A nanobody against a HEPN domain-containing protein

The surface this nanobody covers is mostly helical, with aromatic and aliphatic side chains lying among charged ones. It belongs to a HEPN domain-containing protein from unclassified Anaerolineae, and the sequence here may be just one domain of that protein.

Target: MINIEKHVAYWRDTATKDLQFAERLINRDQEIAYGLFFVHLSLEKAIKAHVCKQTKQIPPRIHNLLALAKLGEVGLSQEQRDYCTKMNLYNIEGRYPDMYFPQPSLEKAQEYLATAKEMITWLLNQL

Starting nanobody: DVQLVESGGGLVQPGGSLRLSCAASESISSNDNMAWYRQGPGEQRELVAVIRPGDETIYADSVKGRFTISRDNAKNMVYLLMSNLRPEDTAVYYCNRGSDTPWGQGTQVTVSS

Modelled complex:
Amino acid sequence: MINIEKHVAYWRDTATKDLQFAERLINRDQEIAYGLFFVHLSLEKAIKAHVCKQTKQIPPRIHNLLALAKLGEVGLSQEQRDYCTKMNLYNIEGRYPDMYFPQPSLEKAQEYLATAKEMITWLLNQL
Amino acid sequence: DVQLVESGGGLVQPGGSLRLSCAASESISSNDNMAWYRQGPGEQRELVAVIRPGDETIYADSVKGRFTISRDNAKNMVYLLMSNLRPEDTAVYYCNRGSDTPWGQGTQVTVSS
Repeated sequence: MINIEKHVAYWRDTATKDLQFAERLINRDQEIAYGLFFVHLSLEKAIKAHVCKQTKQIPPRIHNLLALAKLGEVGLSQEQRDYCTKMNLYNIEGRYPDMYFPQPSLEKAQEYLATAKEMITWLLNQL
Repeated sequence: DVQLVESGGGLVQPGGSLRLSCAASESISSNDNMAWYRQGPGEQRELVAVIRPGDETIYADSVKGRFTISRDNAKNMVYLLMSNLRPEDTAVYYCNRGSDTPWGQGTQVTVSS
């Protein structure tokens, strides 16, 4: 029997820790590509906490934030969906951040990070 | 906060191997991201490897296939196994917890013919 509360806590805790790492990578380390990869991972895990709670099952290994939000029955606004669509670009299936795509400026990365902080707070508070 | 102490560096010939160790002053959660960075002469510190919850790993392209990050949470240790070392791997190597720790003093790796 799956301990759903323990699994939800795992996704919540690791989402928080990925977001903290993303902030350090972007703001301290000038590792924008890795930082945005971890921004996406933090959002993914926050939404997977909802999937786990909603389905009573281990979330599937998919990375598309909108697909996960649908599985978790998370009601996203249009602005949140647009943001998730953008952030999906930073976790391309089968690829890591040192691969083939243009990097945003530091200022744009910091904007994406701030939006992620707000969205993750909103996601985790609903659990 | 957690203090991280790096060790295991040294002088090694090209093609050689070395294992770095990172000792934590207190328990490291299995949910923590742990990372190795390096800083070569006159260079910026750069990310080398990350070990994530569930022991999933991420490597910089320059070290993929040659370096392996691992950890032993029971011993509060993180490791970096470096193989097929090249002169460009010469650097001070630093361990860091990805969320909140200051830099330690690092451990010097020198790859020299």

Residues are numbered sequentially along each chain, without an antibody numbering scheme. At the outset, the binder's CDR1 lies against target Tyr10, Asp13, Thr14, Lys17 and Asp18. CDR2 reaches a hydrophobic patch that includes target Phe21, Tyr34, Phe37 and Phe38, while CDR3 and the framework meet target Gln20, Arg24, Arg28, Asp29 and Glu31.

Every structure here is a model, and every verdict on stronger, weaker or unchanged binding comes from computation, not measurement. Each step mutates the binder and is compared with the current lead, initially the starting nanobody.

What happens with p.Ser29Glu + p.Val50Met, in CDR1 and CDR2?

Prediction: The pair is computed to be strongly unfavorable. Binder Ser29 only grazes target Lys17, while Val50 rests against target Phe21. The variant cannot be placed reliably, so its new contacts are unknown. A longer methionine might crowd the aromatic ring, but either mutation could be responsible.

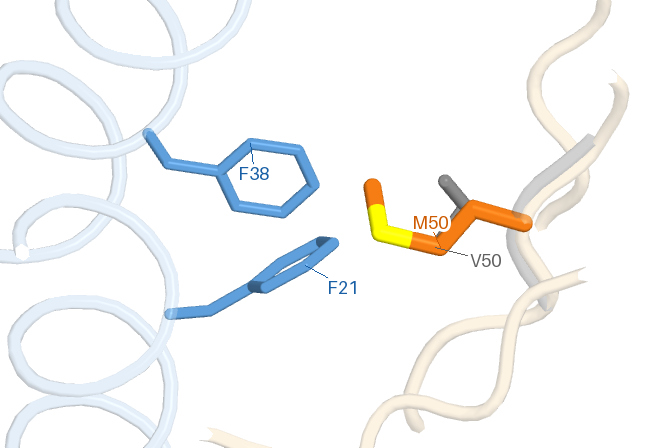
The p.Val50Met variant is laid onto the earlier pose near target Phe21 and Phe38, with the old side chain gray, the new one orange and target residues blue. Throughout, dashed lines are the polar contacts of just the one model drawn; only those that persist from model to model count as bonds in the text.

How does p.Thr57Ser + p.Gly98Arg, in CDR2 and CDR3, compare?

Prediction: This combination is computed to be highly unfavorable, with no dependable binding orientation. Binder Thr57 has no lasting target contact, whereas Gly98 skims target Gln20, Phe21 and Arg24. Arginine would add bulk and positive charge near another arginine, a plausible problem that this pair cannot isolate.

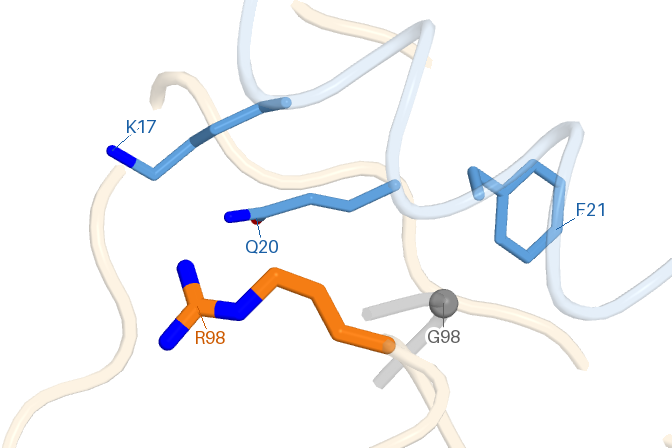
A close-up shows p.Gly98Arg with target Lys17, Gln20 and Phe21.

What about p.Pro53Lys + p.Asn96Asp, also in CDR2 and CDR3?

Prediction: The computed effect is very unfavorable. In the current lead, Pro53 nestles against target Tyr10 and Thr14, and Asn96 hydrogen-bonds to target Arg28. Aspartate could in principle pair with that arginine, but no trustworthy complex emerges to show it. Losing proline's compact, rigid ring may contribute.

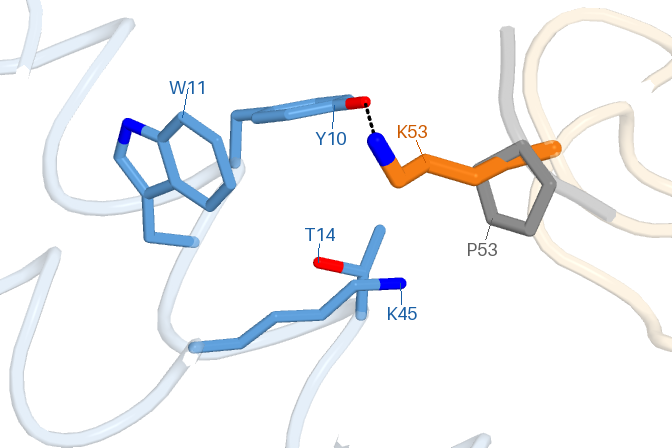
Here p.Pro53Lys appears with target Tyr10, Trp11, Thr14 and Lys45.

What does p.Gly98Ile do on its own?

Prediction: Alone, it is computed to be strongly unfavorable. The glycine's light contact with target Gln20, Phe21 and Arg24 gives way to an uncertain placement of the whole binder. Since isoleucine is uncharged, the likely issue is space, or a backbone shape that glycine adopts more easily.

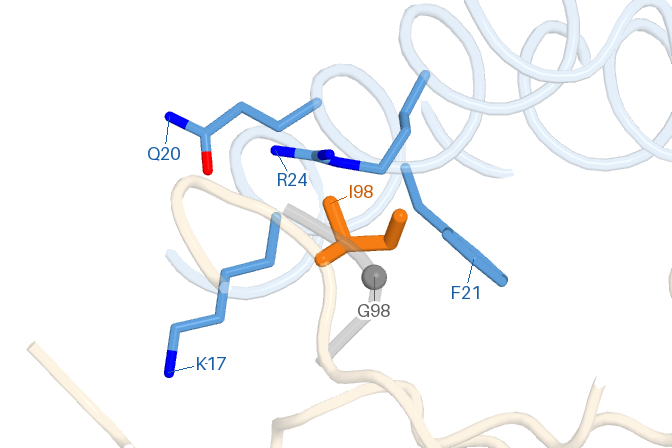
Target Lys17, Gln20, Phe21 and Arg24 are drawn around p.Gly98Ile.

Does p.Pro53Lys + p.Asn96Ile change the picture?

Prediction: It too is computed to be highly unfavorable, and the binding geometry is unresolved. Isoleucine cannot reproduce the side-chain hydrogen bond from binder Asn96 to target Arg28, and lysine again replaces the ring beside target Tyr10 and Thr14. Both lysine variants also alter position 96, so the blame cannot be divided.

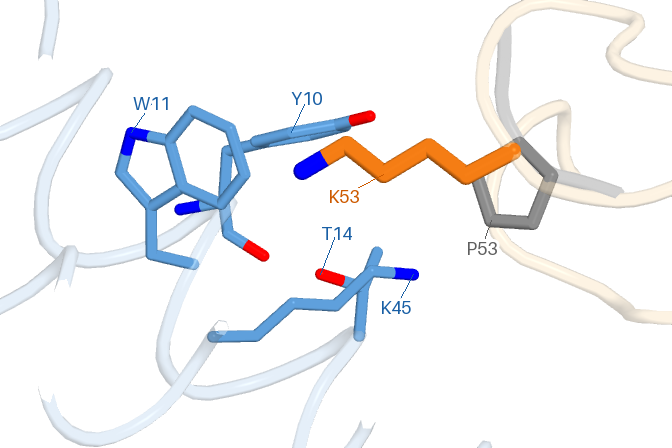
The p.Pro53Lys variant is overlaid on the earlier pose beside target Tyr10, Trp11, Thr14 and Lys45.

How does CDR3 respond to p.Asn96Asp + p.Gly98Leu?

Prediction: Together they are computed to be very unfavorable. The mutations alter the binder's link to target Arg28 and add bulk near target Phe21, and no credible arrangement results. The leucine fits the suspicion that position 98 lacks room, leaving the aspartate's own effect unknown.

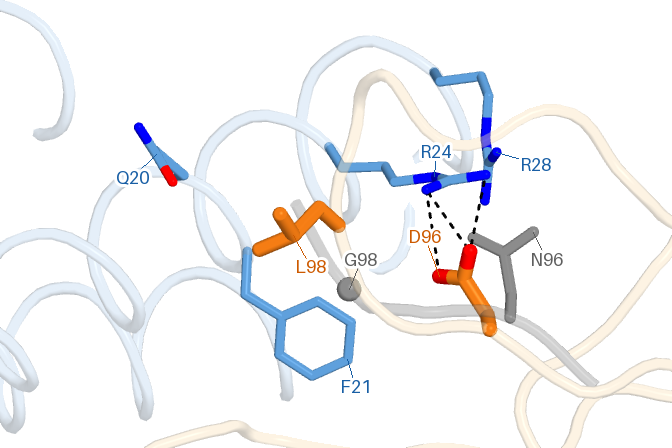
Both p.Asn96Asp and p.Gly98Leu are shown with target Gln20, Phe21, Arg24 and Arg28.

What follows from p.Arg52Phe in CDR2?

Prediction: A large unfavorable change is computed. Binder Arg52 leans on target Phe38 and Leu41, with its charge close to the like charge of target Lys45. Phenylalanine would remove that repulsion and seems suited to hydrophobic neighbors, yet the variant finds no convincing fit. Perhaps a rigid ring cannot follow the path of a flexible chain.

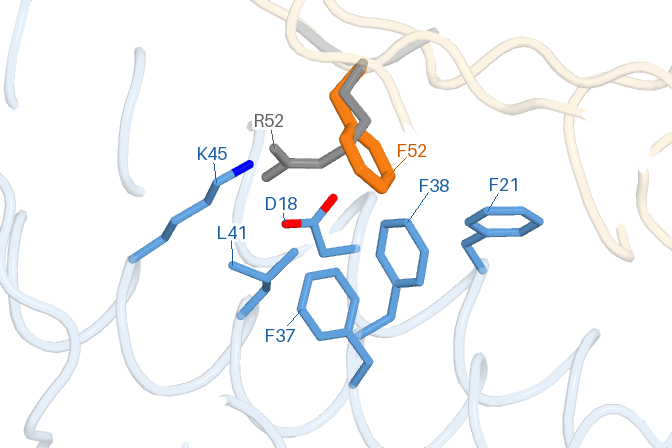
The p.Arg52Phe variant is superimposed on the earlier pose near target Phe37, Phe38, Leu41 and Lys45.

And p.Ile58Leu, in the same loop?

Prediction: This mutation is computed to be favorable, and the variant becomes the current lead. Binder Ile58 touches target Tyr34, Phe37, Phe38 and Tyr96, whereas leucine keeps only Tyr34 and Phe37. The contacts alone do not explain the gain. Moving the branch point away from the backbone may let the same hydrophobic bulk sit more comfortably.

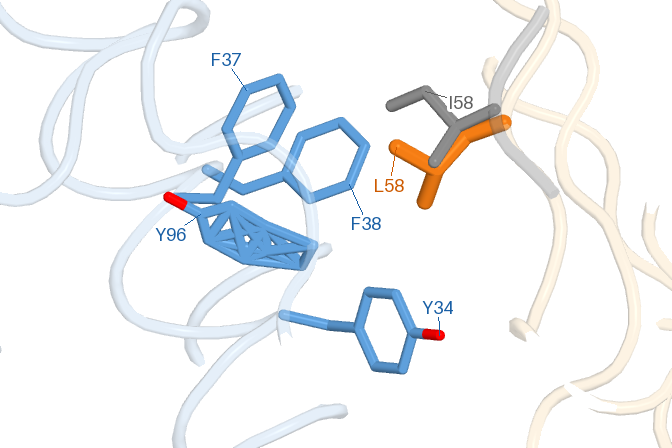
Target Tyr34, Phe37, Phe38 and Tyr96 surround p.Ile58Leu.

Where does p.Asp100Leu, in CDR3, leave the design?

Prediction: It is computed to be strongly unfavorable. Both aspartate and leucine merely brush target Arg24. Elsewhere, binder Asn31 gains contact with target Asp13, and Leu58 with target Tyr96, which hardly accounts for a loss. A hydrophobic side chain with little to bury itself against may be poorly suited here.

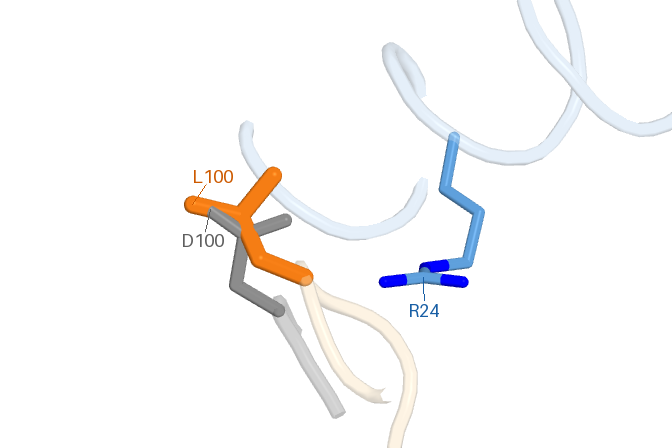
This view shows p.Asp100Leu beside target Arg24.

What is the effect of p.Asn31Tyr in CDR1?

Prediction: The computed result is highly unfavorable. Binder Asn31 lies against target Tyr10 and Thr14 and hydrogen-bonds to target Asp13. Tyrosine touches all three but loses the hydrogen bond, and binder Glu56 now sits near the like charge of target Glu93. The site seems to value a small, well-aimed polar group over a broad ring.

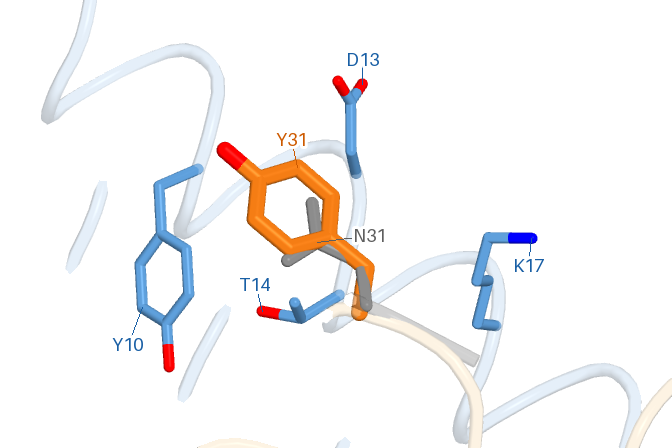
Target Tyr10, Asp13, Thr14 and Lys17 frame p.Asn31Tyr.

How does p.Arg52Ala fare?

Prediction: It is computed to be very unfavorable, and the binder's position becomes uncertain. Alanine is probably too short to replace the contacts of Arg52 with target Phe38 and Leu41. Taken with the phenylalanine result, this suggests that position 52 needs both reach and flexibility.

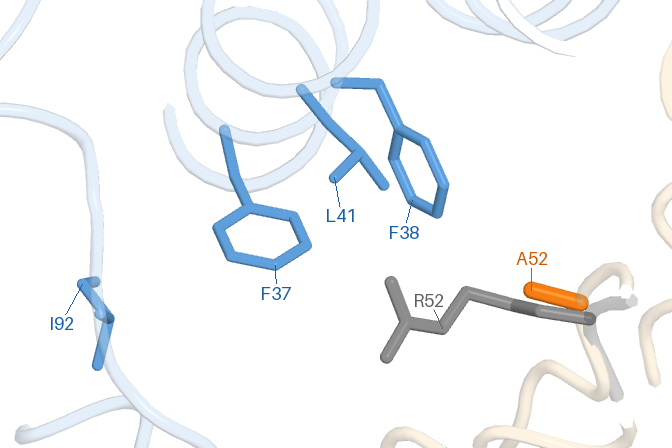
Here p.Arg52Ala is drawn with target Phe37, Phe38, Leu41 and Ile92.

What do p.Arg52Met + p.Glu56Arg do together in CDR2?

Prediction: The pair is computed to be favorable, and both mutations enter the current lead. Binder Met52 keeps the contact with target Phe38 while giving up Leu41. Glu56 has no steady partner, but its replacement, Arg56, forms a salt bridge with target Glu93. A flexible, uncharged chain plausibly suits the hydrophobic patch, and the charge reversal may help, but neither can claim the gain alone.

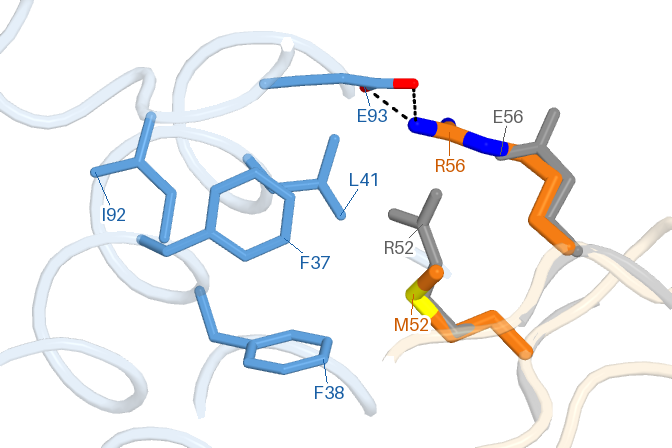
Both p.Arg52Met and p.Glu56Arg appear with target Phe37, Phe38, Leu41, Ile92 and Glu93.

What comes of p.Leu58Phe + p.Ser99Tyr, in CDR2 and CDR3?

Prediction: These are computed to be strongly unfavorable. Binder position 58 keeps target Tyr34 but loses Phe37. Tyr99 presses against target Lys17 and Gln20, where serine only skims Gln20 and Arg24. Two hydrogen bonds involving backbone also vanish, from binder Arg97 to target Arg24 and from Gly98 to target Phe21. Either ring might be displacing CDR3.

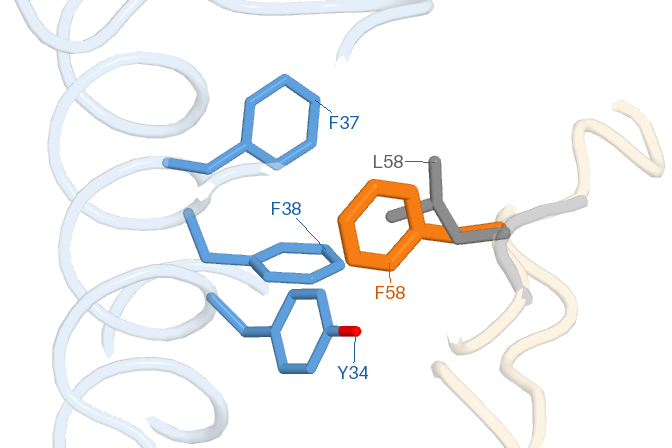
The close-up shows p.Leu58Phe with target Tyr34, Phe37 and Phe38.

What does p.Asp100Gly bring to CDR3?

Prediction: The change is computed to be favorable and is carried into the current lead. Like aspartate, glycine scarcely meets target Arg24. Binder Asn96 shifts its hydrogen bond from target Arg24 to Arg28, Arg97 loses its backbone bond to Arg24, and Asp32 trades its salt bridge with target Lys17 for simple contact. These exchanges offer no clear explanation, though glycine may let the loop settle with less strain.

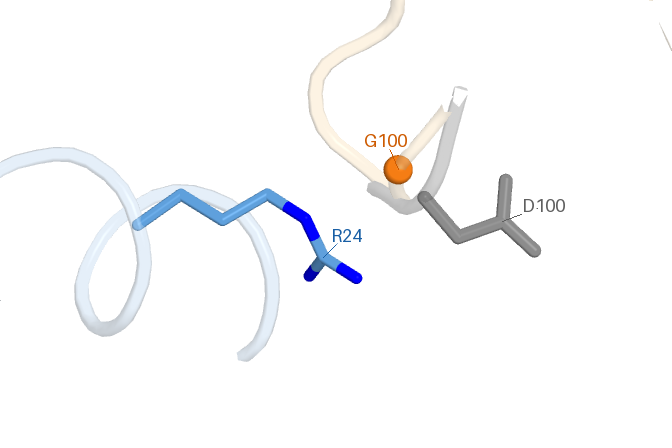
Target Arg24 is drawn next to p.Asp100Gly.

Does p.Arg56Ala make a difference?

Prediction: It is computed to be about neutral, so the current lead keeps arginine. In this lead, binder Arg56 no longer shows the salt bridge to target Glu93 and only grazes target Phe37 and Leu41. Alanine makes no steady contact. The arginine therefore looks dispensable, although removing the original glutamate may still have mattered.

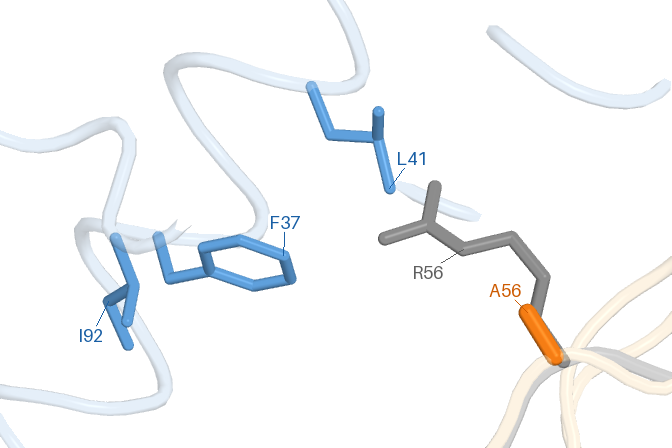
Here p.Arg56Ala is seen with target Phe37, Leu41 and Ile92.

How is p.Leu58Gln + p.Gly100Pro received?

Prediction: The computed outcome is very unfavorable. Binder Gln58 retains target Phe37 but loses Tyr34, while Pro100 sits more firmly against target Arg24 than glycine does. Binder Ala60 gains a backbone hydrogen bond to target Tyr34, but Ser99 loses one to Arg24 and Pro53 leaves target Tyr10. A polar amide among aromatics or a stiffened CDR3 could each be costly.

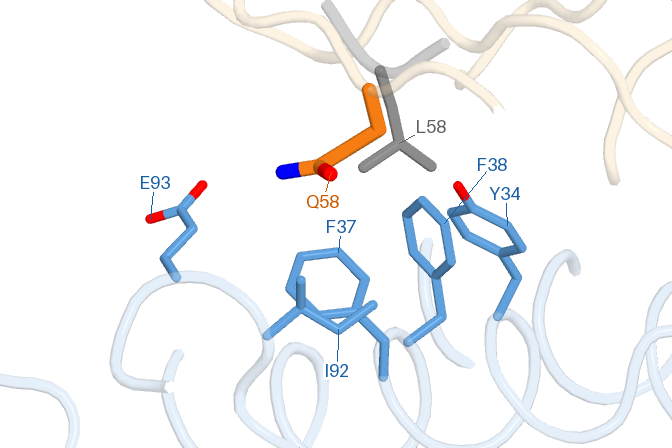
A view of p.Leu58Gln includes target Tyr34, Phe37, Phe38, Ile92 and Glu93.

What about p.Asn31Leu + p.Gly98Lys, in CDR1 and CDR3?

Prediction: This pairing is computed to be highly unfavorable, with no reliable docking. Leucine lacks the amide with which binder Asn31 hydrogen-bonds to target Asp13. Lysine adds bulk where the backbone of binder Gly98 bonds to that of target Phe21. Both concerns echo earlier steps, but their shares cannot be separated.

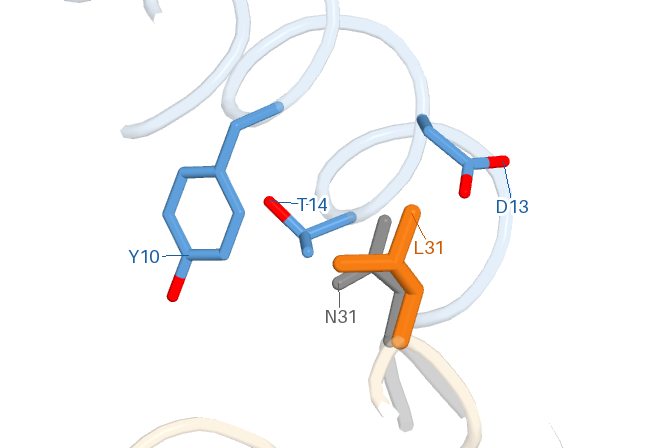
The p.Asn31Leu variant is placed on the earlier pose by target Tyr10, Asp13 and Thr14.

What happens at CDR1 with p.Asp32Tyr?

Prediction: A strongly unfavorable effect is computed. Tyrosine contacts target Lys17 just as binder Asp32 does, and Asn31 gains contact with that lysine too. Packing does not explain the decline. The negative charge may matter near the lysine even without a steady salt bridge.

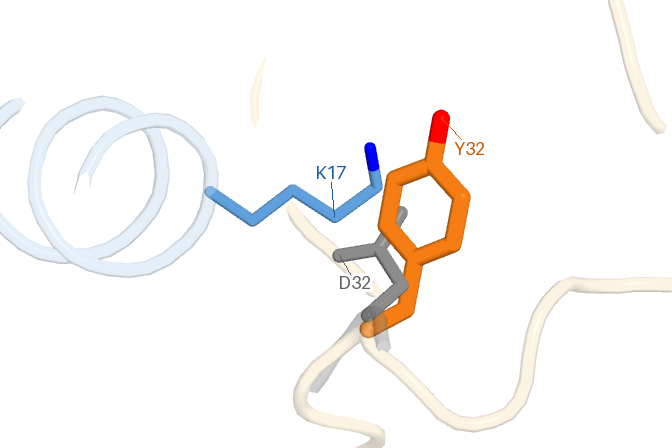
Target Lys17 is shown beside p.Asp32Tyr.

And how does p.Asp32Gly compare?

Prediction: It is likewise computed to be very unfavorable. Glycine hardly reaches target Lys17. Binder Ala35 gains contact with target Phe21, and Asn96 and the Arg97 backbone regain hydrogen bonds to target Arg24, without making up the loss. With both a larger and a smaller neutral residue faring badly, aspartate's charge is a reasonable common explanation.

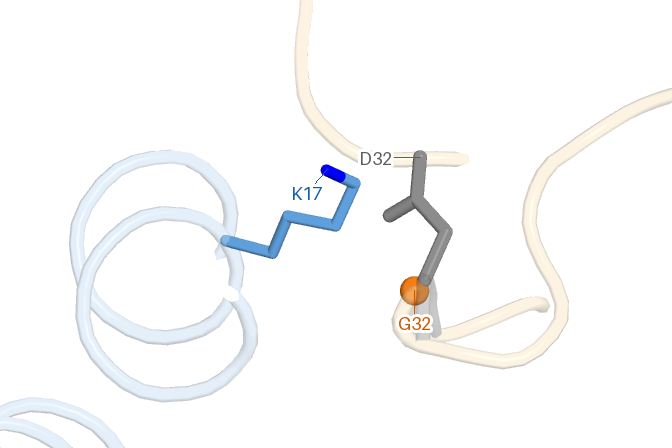
This close-up pairs p.Asp32Gly with target Lys17.

The best design overall carries p.Arg52Met + p.Glu56Arg + p.Ile58Leu + p.Asp100Gly. Its predicted binding is far more favorable than that of the start, and its interface is modelled with confidence.

Final nanobody: DVQLVESGGGLVQPGGSLRLSCAASESISSNDNMAWYRQGPGEQRELVAVIMPGDRTLYADSVKGRFTISRDNAKNMVYLLMSNLRPEDTAVYYCNRGSGTPWGQGTQVTVSS

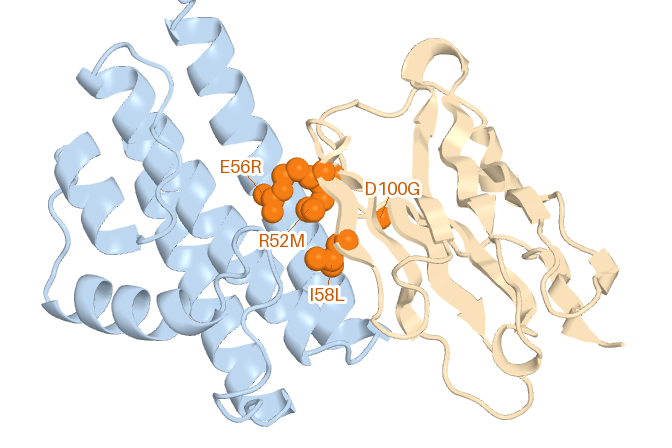
The whole final complex shows the target in pale blue and the binder in pale orange, with side chains that differ from the start as orange spheres.

So what does this target want from a binder? In CDR1, the predictions favor small polar residues: Asn31 hydrogen-bonding to target Asp13, and acidic Asp32 beside target Lys17. In CDR2, they favor hydrophobic side chains of the right shape, with leucine at 58 against target Tyr34 and Phe37, and flexible methionine at 52 against target Phe38, although methionine is only tested alongside another mutation. Position 56 accepts arginine or alanine about equally. In CDR3, they favor glycine at 98, whose backbone bonds to target Phe21, and glycine at 100.

Binder Val50, Pro53, Asn96 and Ser99 also carry the modelled interface, meeting target Phe21, Tyr10, Arg28 and Gln20 respectively. They change only in paired mutations, so keeping them is a cautious choice. Untested support comes from binder Asn33 at target Asp18 and Phe21, and from the framework: Tyr37 at target Arg28 and Asp29, Leu47 at Glu31 and Tyr34, and Trp103 at Arg28.

The predictions argue against aromatic rings at binder positions 31, 32 and 52, against trimming 32 to glycine or 52 to alanine, and against bulk at 98 or leucine at 100. On this surface they favor close fit and well-placed polar groups over simply adding contact.